The target is a gammaproteobacterial glycine cleavage system H protein.

Target sequence: MSNLPPQLRYTESHSWVIFEDDVLLVGITDYAQNALGDIVFVESPEDGMHYQQGQQIGMIESVKTGSDIYAPVTGKVVDVNEALINSPELINEDPYSAWIYKILPASKVEIEQLLTAKDYLNLINKN

Starting minibinder: QRYYHVLRRLSPHQRRIFLEGADALERGESDLYAEYERRMREAGAPEKALGYFRSLHRVYRAAQ

Modelled complex:
């Protein structure tokens, strides 16, 4: 059973999101990292660039497959997690501590529309 | 295409070193990691490609 911290928000593309210090921290869920397997590469977004909600913002690759990641909200990337360059396996070890990037949201409306843990659980269990 | 996202960051020379090294590591020749890592650094490979190669070493070694 996937661990889904109740304080996080989620996307249909398997990102988790938390609001801290006026920015959003973003990573991928335990469900997503299990589906990928052993992660060897994270292509993070470019620090300082703007993205639209749903725009491809990066990708994650394992030895068997890759997965694109998408911006949860419209905003500006203000930080990227440099630890994932040499230690992408941190995402496998604890996906909810291994944030990938921070994004400054353009508005709060998009954040409020993100999935709760319950809604995300329903999403991944419909299959 | 395997390794597309790292290969697109590499010159043709760097790609050859990377692919030869990745194939060696996949075959279980884990002791060659340091030599290929050194060759990639000497060829100017970016840190993201070196990190990718280290992760392949970790994963393939664990499968030995």

All structures and outcomes here are computed predictions, and none has been tested by experiment.

The starting design has no reliable placement on the target, so neither its Arg2 nor its Arg9 has a known partner. Is changing Arg2 to Met and Arg9 to Tyr likely to harm binding? No, the predicted benefit is large. Met2, in a loop, now rests on target Val63, and Tyr9, in the first helix, hydrogen bonds to target Glu43. Either or both could explain the gain. This design becomes the parent, on which further substitutions are made.

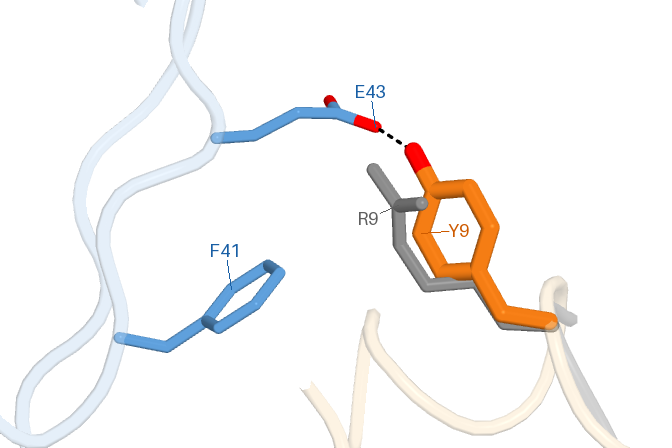
Arg9 to Tyr beside target Phe41 and Glu43, with the old side chain gray, the new one orange and target residues blue. The close-ups each come from a single predicted structure, whose polar contacts are dashed; the text counts only contacts that most of the models share.

Binder Val6, in the first helix, lies against Phe41 on a target strand. Compare Val6 to Ile with the parent: which is predicted to bind more tightly? The variant. Isoleucine touches the same ring, and its extra carbon probably covers more of that nonpolar surface. This becomes the parent.

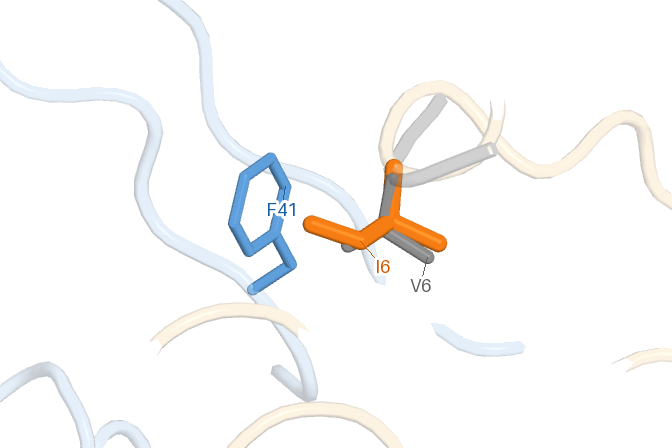
Val6 to Ile beside target Phe41.

Could you say whether Ile6 to Glu, at that same contact with target Phe41, is favourable? No, it is predicted to be strongly unfavourable, and the binder loses its defined position. A carboxylate is costly to strip of water, and a phenyl ring probably offers little in return. Ile6 stays.

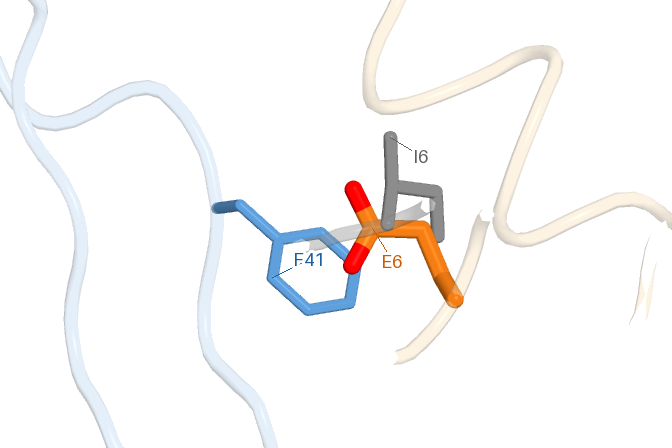
Ile6 to Glu beside target Phe41.

In the binder's fourth helix, Arg58 packs against target Glu89, forms a salt bridge with it and hydrogen bonds to the backbone of target Ile39. Is Arg58 to Glu likely to be harmful? Yes, the predicted loss is large, and no dependable complex remains. The reversed charge would repel Glu89, and glutamate cannot donate that hydrogen bond. The parent stands.

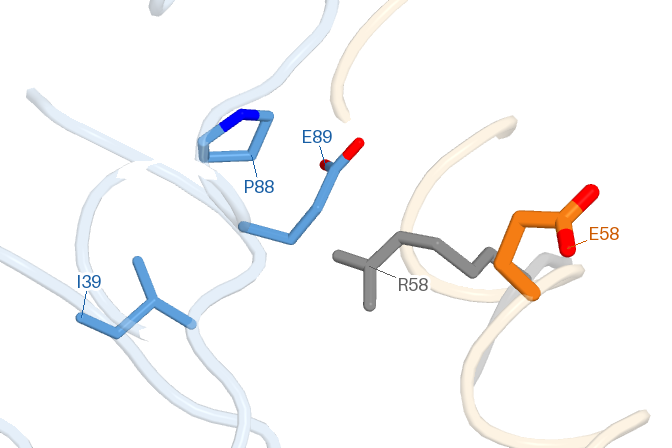
Arg58 to Glu near target Ile39, Pro88 and Glu89.

Gly51, on the same binder helix, only grazes target Val40, Ile85 and Asn86. Which should bind more tightly, Gly51 to Ala or the parent? Neither; the predictions look equivalent. The new methyl group settles against Ile85, so there seems to be room for it but little to gain. Gly51 is kept.

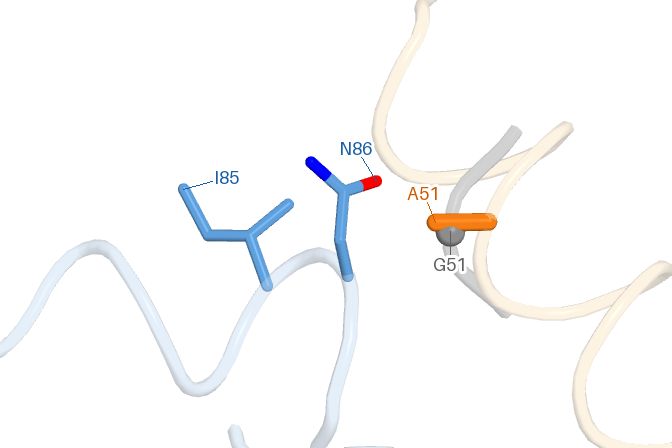
Gly51 to Ala near target Ile85 and Asn86.

Binder Val59, further along that helix, sits against the target's loop residues Asp38 and Val63. Is Val59 to Thr a favourable change? No, it is predicted to be much worse, leaving the binding mode uncertain. Threonine has nearly valine's shape but swaps a methyl for a hydroxyl, which suggests that this spot needs a nonpolar group. Val59 stays.

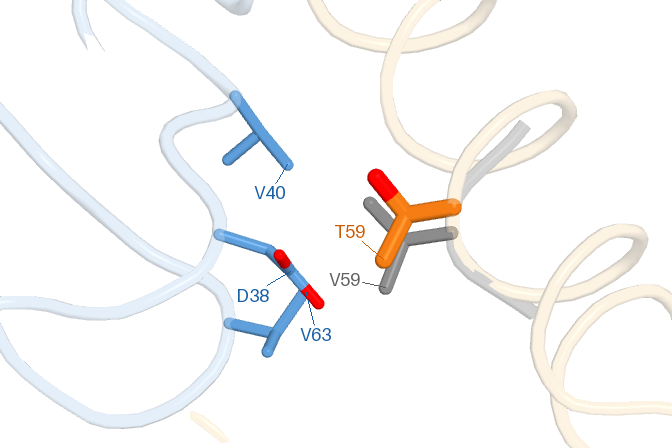
Val59 to Thr near target Asp38, Val40 and Val63.

The binder's loop residue Tyr4 brushes target Glu61, while Ile6 rests on target Phe41. Are Tyr4 to Thr and Ile6 to Trp together likely to hurt? Yes, the predicted harm is severe, and the binder has no reliable placement. Tryptophan may be too bulky where isoleucine fits, though losing Tyr4 could also contribute. Neither is kept.

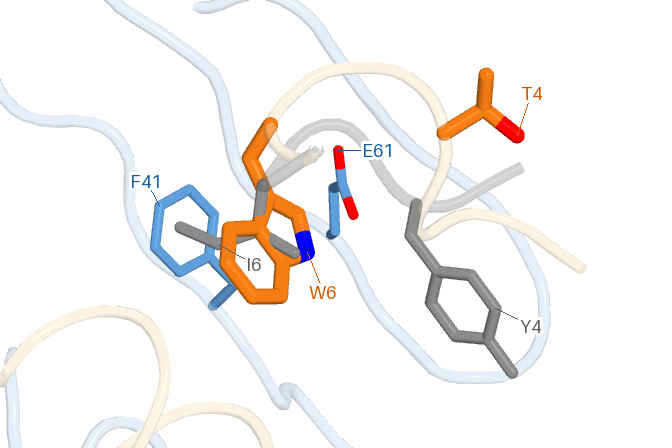
Ile6 to Trp and Tyr4 to Thr near target Phe41 and Glu61.

Binder Met2 touches target Val63, and His5, in the first helix, packs against target Met59 and Glu61, with a backbone hydrogen bond to the latter. Compare Met2 to Arg plus His5 to Tyr with the parent: which is predicted to bind better? The parent. Tyr5 keeps the backbone bond and Met59 contact, reaches target Phe41 and Glu43, and hydrogen bonds to Glu43, but Arg2 finds no lasting partner. Losing methionine's contact may outweigh those additions, although the two effects cannot be separated. Both are dropped.

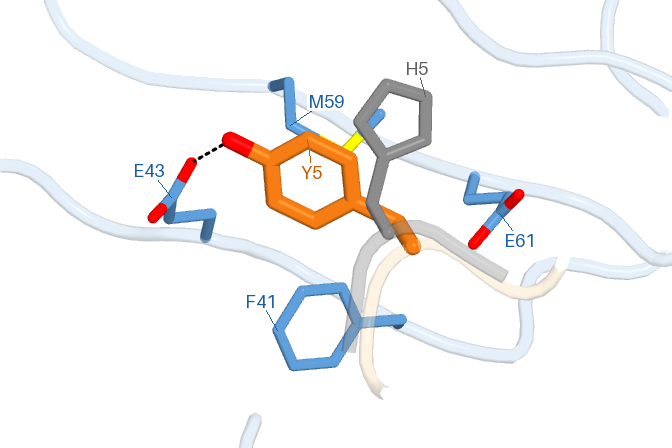
His5 to Tyr among target Phe41, Glu43, Met59 and Glu61.

In the fourth helix, Glu47 skims target Ile85, while Tyr52 lies against target Val40, Phe41 and Glu61 and hydrogen bonds to Glu61. Would Glu47 to Tyr with Tyr52 to Trp be favourable? No, the pair is predicted to be far worse, with no settled complex. The larger ring and missing hydroxyl at position 52 are plausible causes, but position 47 may share the blame. The parent is unchanged.

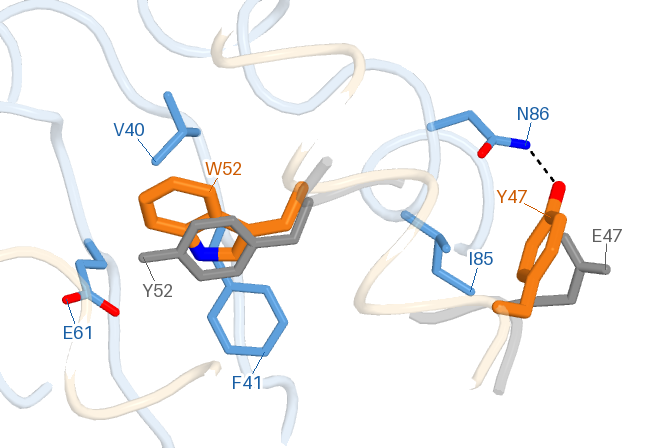
Tyr52 to Trp and Glu47 to Tyr near target Val40, Phe41, Glu61, Ile85 and Asn86.

Return to binder Arg58, which links target Glu89 and the Ile39 backbone. Is Arg58 to Phe likely to be harmful? Yes, greatly: the prediction no longer places the binder with confidence. Phenylalanine offers bulk without charge or a hydrogen bond donor, so simply avoiding repulsion appears insufficient. Arg58 remains.

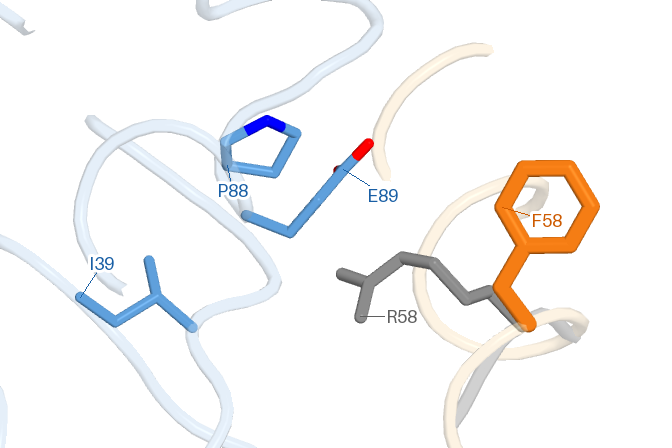
Arg58 to Phe near target Ile39, Pro88 and Glu89.

Binder Lys48, in the fourth helix, makes only glancing contact with target Phe41 and Ile85. Which is expected to bind more tightly, Lys48 to Glu or the parent? The parent, which is retained. Glutamate makes the same faint contacts, so these do not explain the loss. The target is acidic, and giving up a positive charge may matter at a distance.

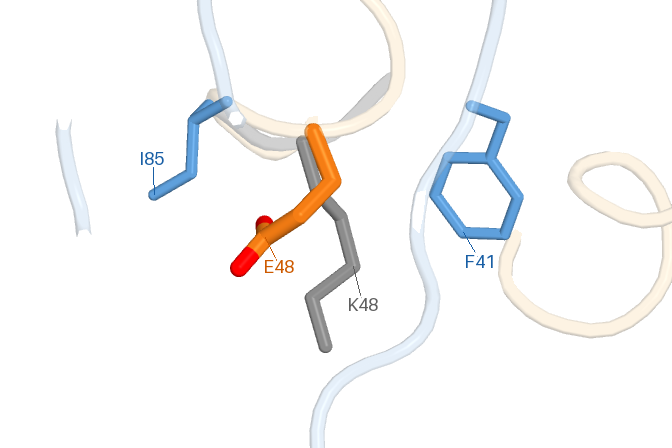
Lys48 to Glu near target Phe41 and Ile85.

Binder Met2 rests on target Val63, and Ser55, in the fourth helix, on target Val40. Is Met2 to Asn with Ser55 to Val a favourable combination? No, it is predicted to be strongly unfavourable, and the binder's position becomes uncertain. Asparagine is a poor nonpolar partner and valine may crowd Val40, but this design alone cannot distinguish those explanations. Neither is adopted.

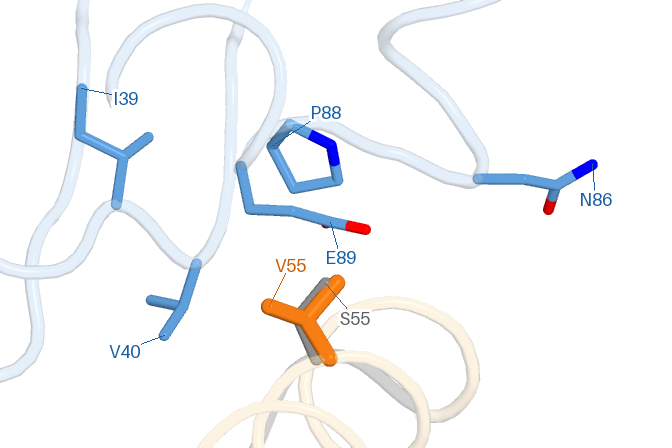
Ser55 to Val near target Ile39, Val40, Asn86, Pro88 and Glu89.

Binder Lys48 lightly touches target Phe41 and Ile85, as Gly51 does target Val40, Ile85 and Asn86. Are Lys48 to Val and Gly51 to Asp likely to do harm? Yes, the predicted loss is large. Yet Val48 packs against Phe41, Asp51 still grazes Ile85 and Asn86, and binder Ser55 gains a hydrogen bond to the Val40 backbone. The contacts do not account for the result; a more negative binder facing an acidic target might. The parent stands.

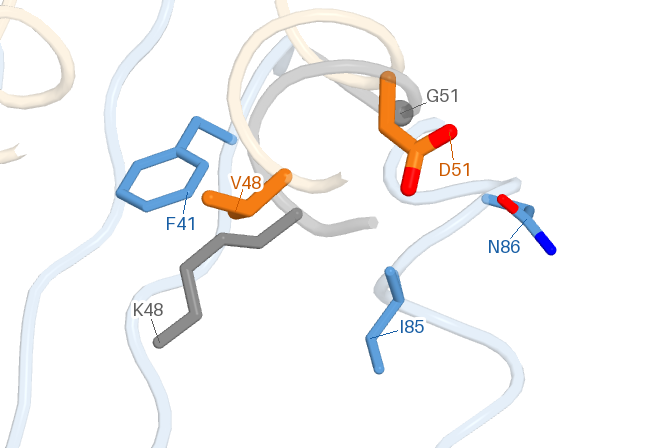
Gly51 to Asp and Lys48 to Val near target Phe41, Ile85 and Asn86.

Leu56, in the binder's fourth helix, also leans on target Val40. Between Leu56 to Val and the parent, which is predicted to bind better? The parent. The shorter valine scarcely reaches Val40, so leucine's length probably completes the packing. Valine is also less suited to a helix. Leu56 is kept.

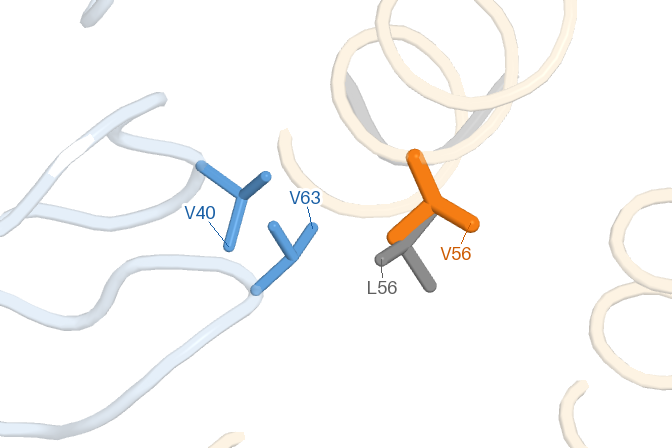
Leu56 to Val near target Val40 and Val63.

Binder Tyr9 packs against and hydrogen bonds to target Glu43, while Val59 meets target Asp38 and Val63. Could Tyr9 to Leu with Val59 to Phe be favourable? No, it is predicted to be much worse, without a trustworthy binding mode. Leucine cannot make the hydrogen bond, and phenylalanine may overfill valine's space; either could be responsible. Both are discarded.

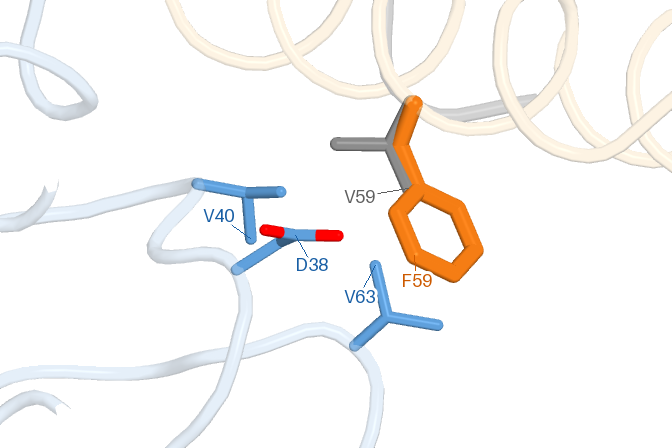
Val59 to Phe near target Asp38, Val40 and Val63.

Is Ser55 to Val on its own, at the contact with target Val40, likely to be harmful? Yes, the predicted damage is large, and again the binder has no firm placement. This substitution is therefore enough to produce the kind of loss seen when it accompanied Asn2. The helix probably approaches too closely for a branched side chain, even a nonpolar one. Ser55 stays.

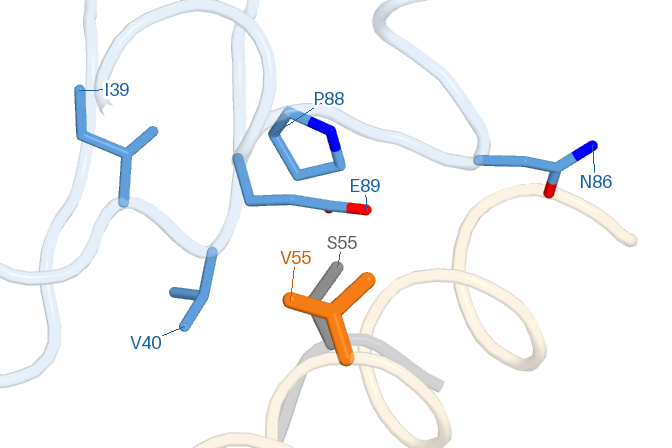
Ser55 to Val near target Ile39, Val40, Asn86, Pro88 and Glu89.

Consider again binder Lys48, at the fringe of target Phe41 and Ile85. Which should bind more tightly, Lys48 to Ser or the parent? The prediction favors the parent, so lysine is kept. The light contacts persist and offer no explanation. Since serine, glutamate and the valine-containing design all fare worse, lysine's positive charge may be useful in itself.

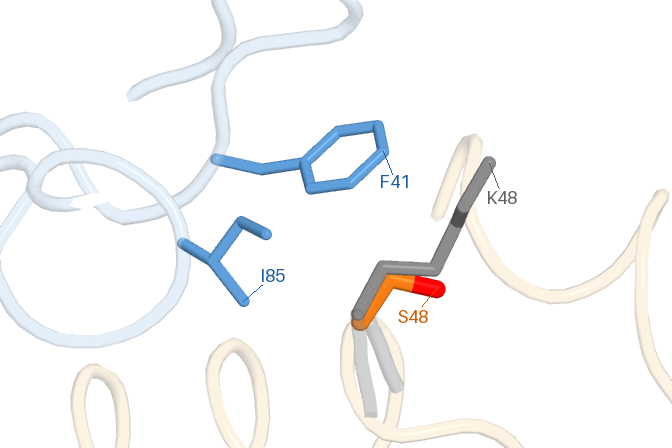
Lys48 to Ser near target Phe41 and Ile85.

Binder His5 lies against target Met59 and Glu61 and has a backbone hydrogen bond to Glu61. Could you say whether His5 to Arg is favourable? Yes, it is predicted to improve binding. Arginine keeps the backbone bond and Met59 contact, adds packing on target Phe41 and Glu43, and forms a salt bridge with Glu43. Its long chain and charged tip seem to suit this partly nonpolar, partly acidic patch. This becomes the parent.

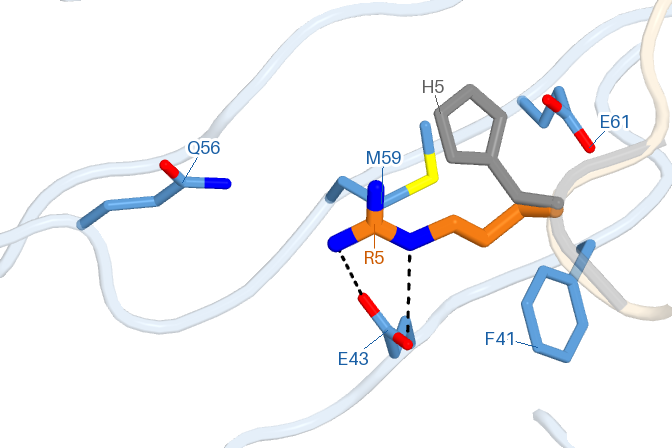
His5 to Arg among target Phe41, Glu43, Gln56, Met59 and Glu61.

Binder Arg58 still engages both target Glu89 and the Ile39 backbone. Is Arg58 to Lys likely to be harmful? Yes, binding is predicted to weaken. Lysine preserves the salt bridge but loses the backbone hydrogen bond and the packing on Glu89. Together with the larger losses for glutamate and phenylalanine, this suggests that charge does part of the job and arginine's broad guanidinium group the rest. Arg58 is retained.

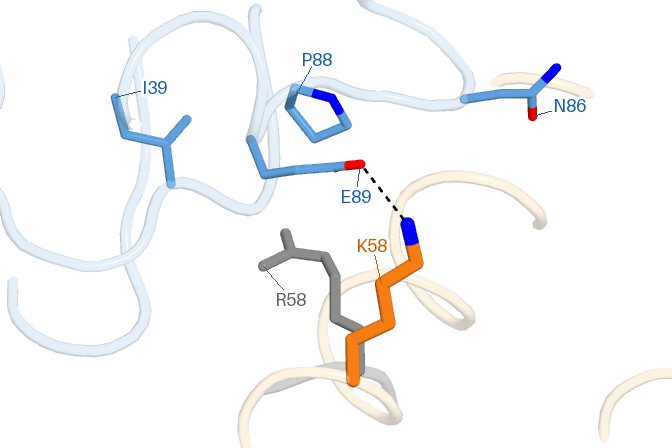
Arg58 to Lys near target Ile39, Asn86, Pro88 and Glu89.

The best design carries Arg2 to Met, His5 to Arg, Val6 to Ile and Arg9 to Tyr. It is predicted to bind far better than the starting design, with a confidently modelled interface.

Final sequence: QMYYRILRYLSPHQRRIFLEGADALERGESDLYAEYERRMREAGAPEKALGYFRSLHRVYRAAQ

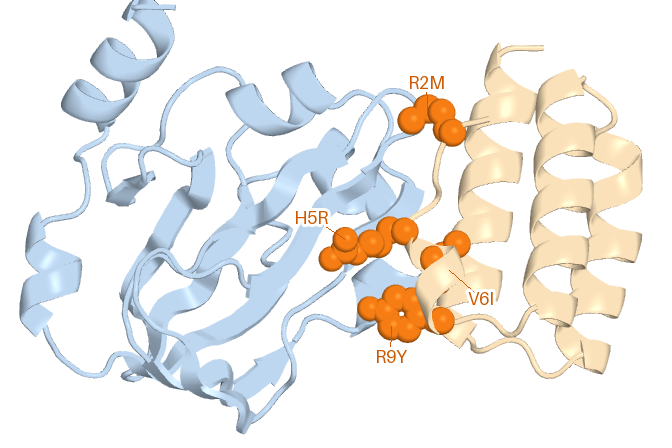
The final complex, with the target pale blue, the binder pale orange and side chains that differ from the start as orange spheres.

What does this target want from a binder? The predictions favor fitted nonpolar packing around its Val40 and Phe41, flanked by partners for its glutamates. On the binder's first helix, that means a medium-sized aliphatic Ile6 on Phe41, with the long, positive Arg5 and the hydrogen-bonding Tyr9 meeting Glu43. Met2 accompanied the early gain, but it is not among the final design's main contacts and its own contribution is unresolved.

On the fourth helix, the predictions favor a small Ser55 and a longer Leu56 against target Val40, a compact nonpolar Val59 by target Asp38 and Val63, and Arg58 spanning target Glu89 and the Ile39 backbone. Binder Tyr52 covers Val40 and Phe41 while bonding to Glu61, and Arg54 bonds to target Asn86, though neither was varied alone. Position 48 does best as lysine, and position 51 accepts glycine or alanine.

The predictions argue against acidic residues at binder positions 6, 48 and 58, a polar group at 59, and valine at 55 or 56. Large aromatic replacements at 6, 52 and 59 also look risky, although each came with a second substitution.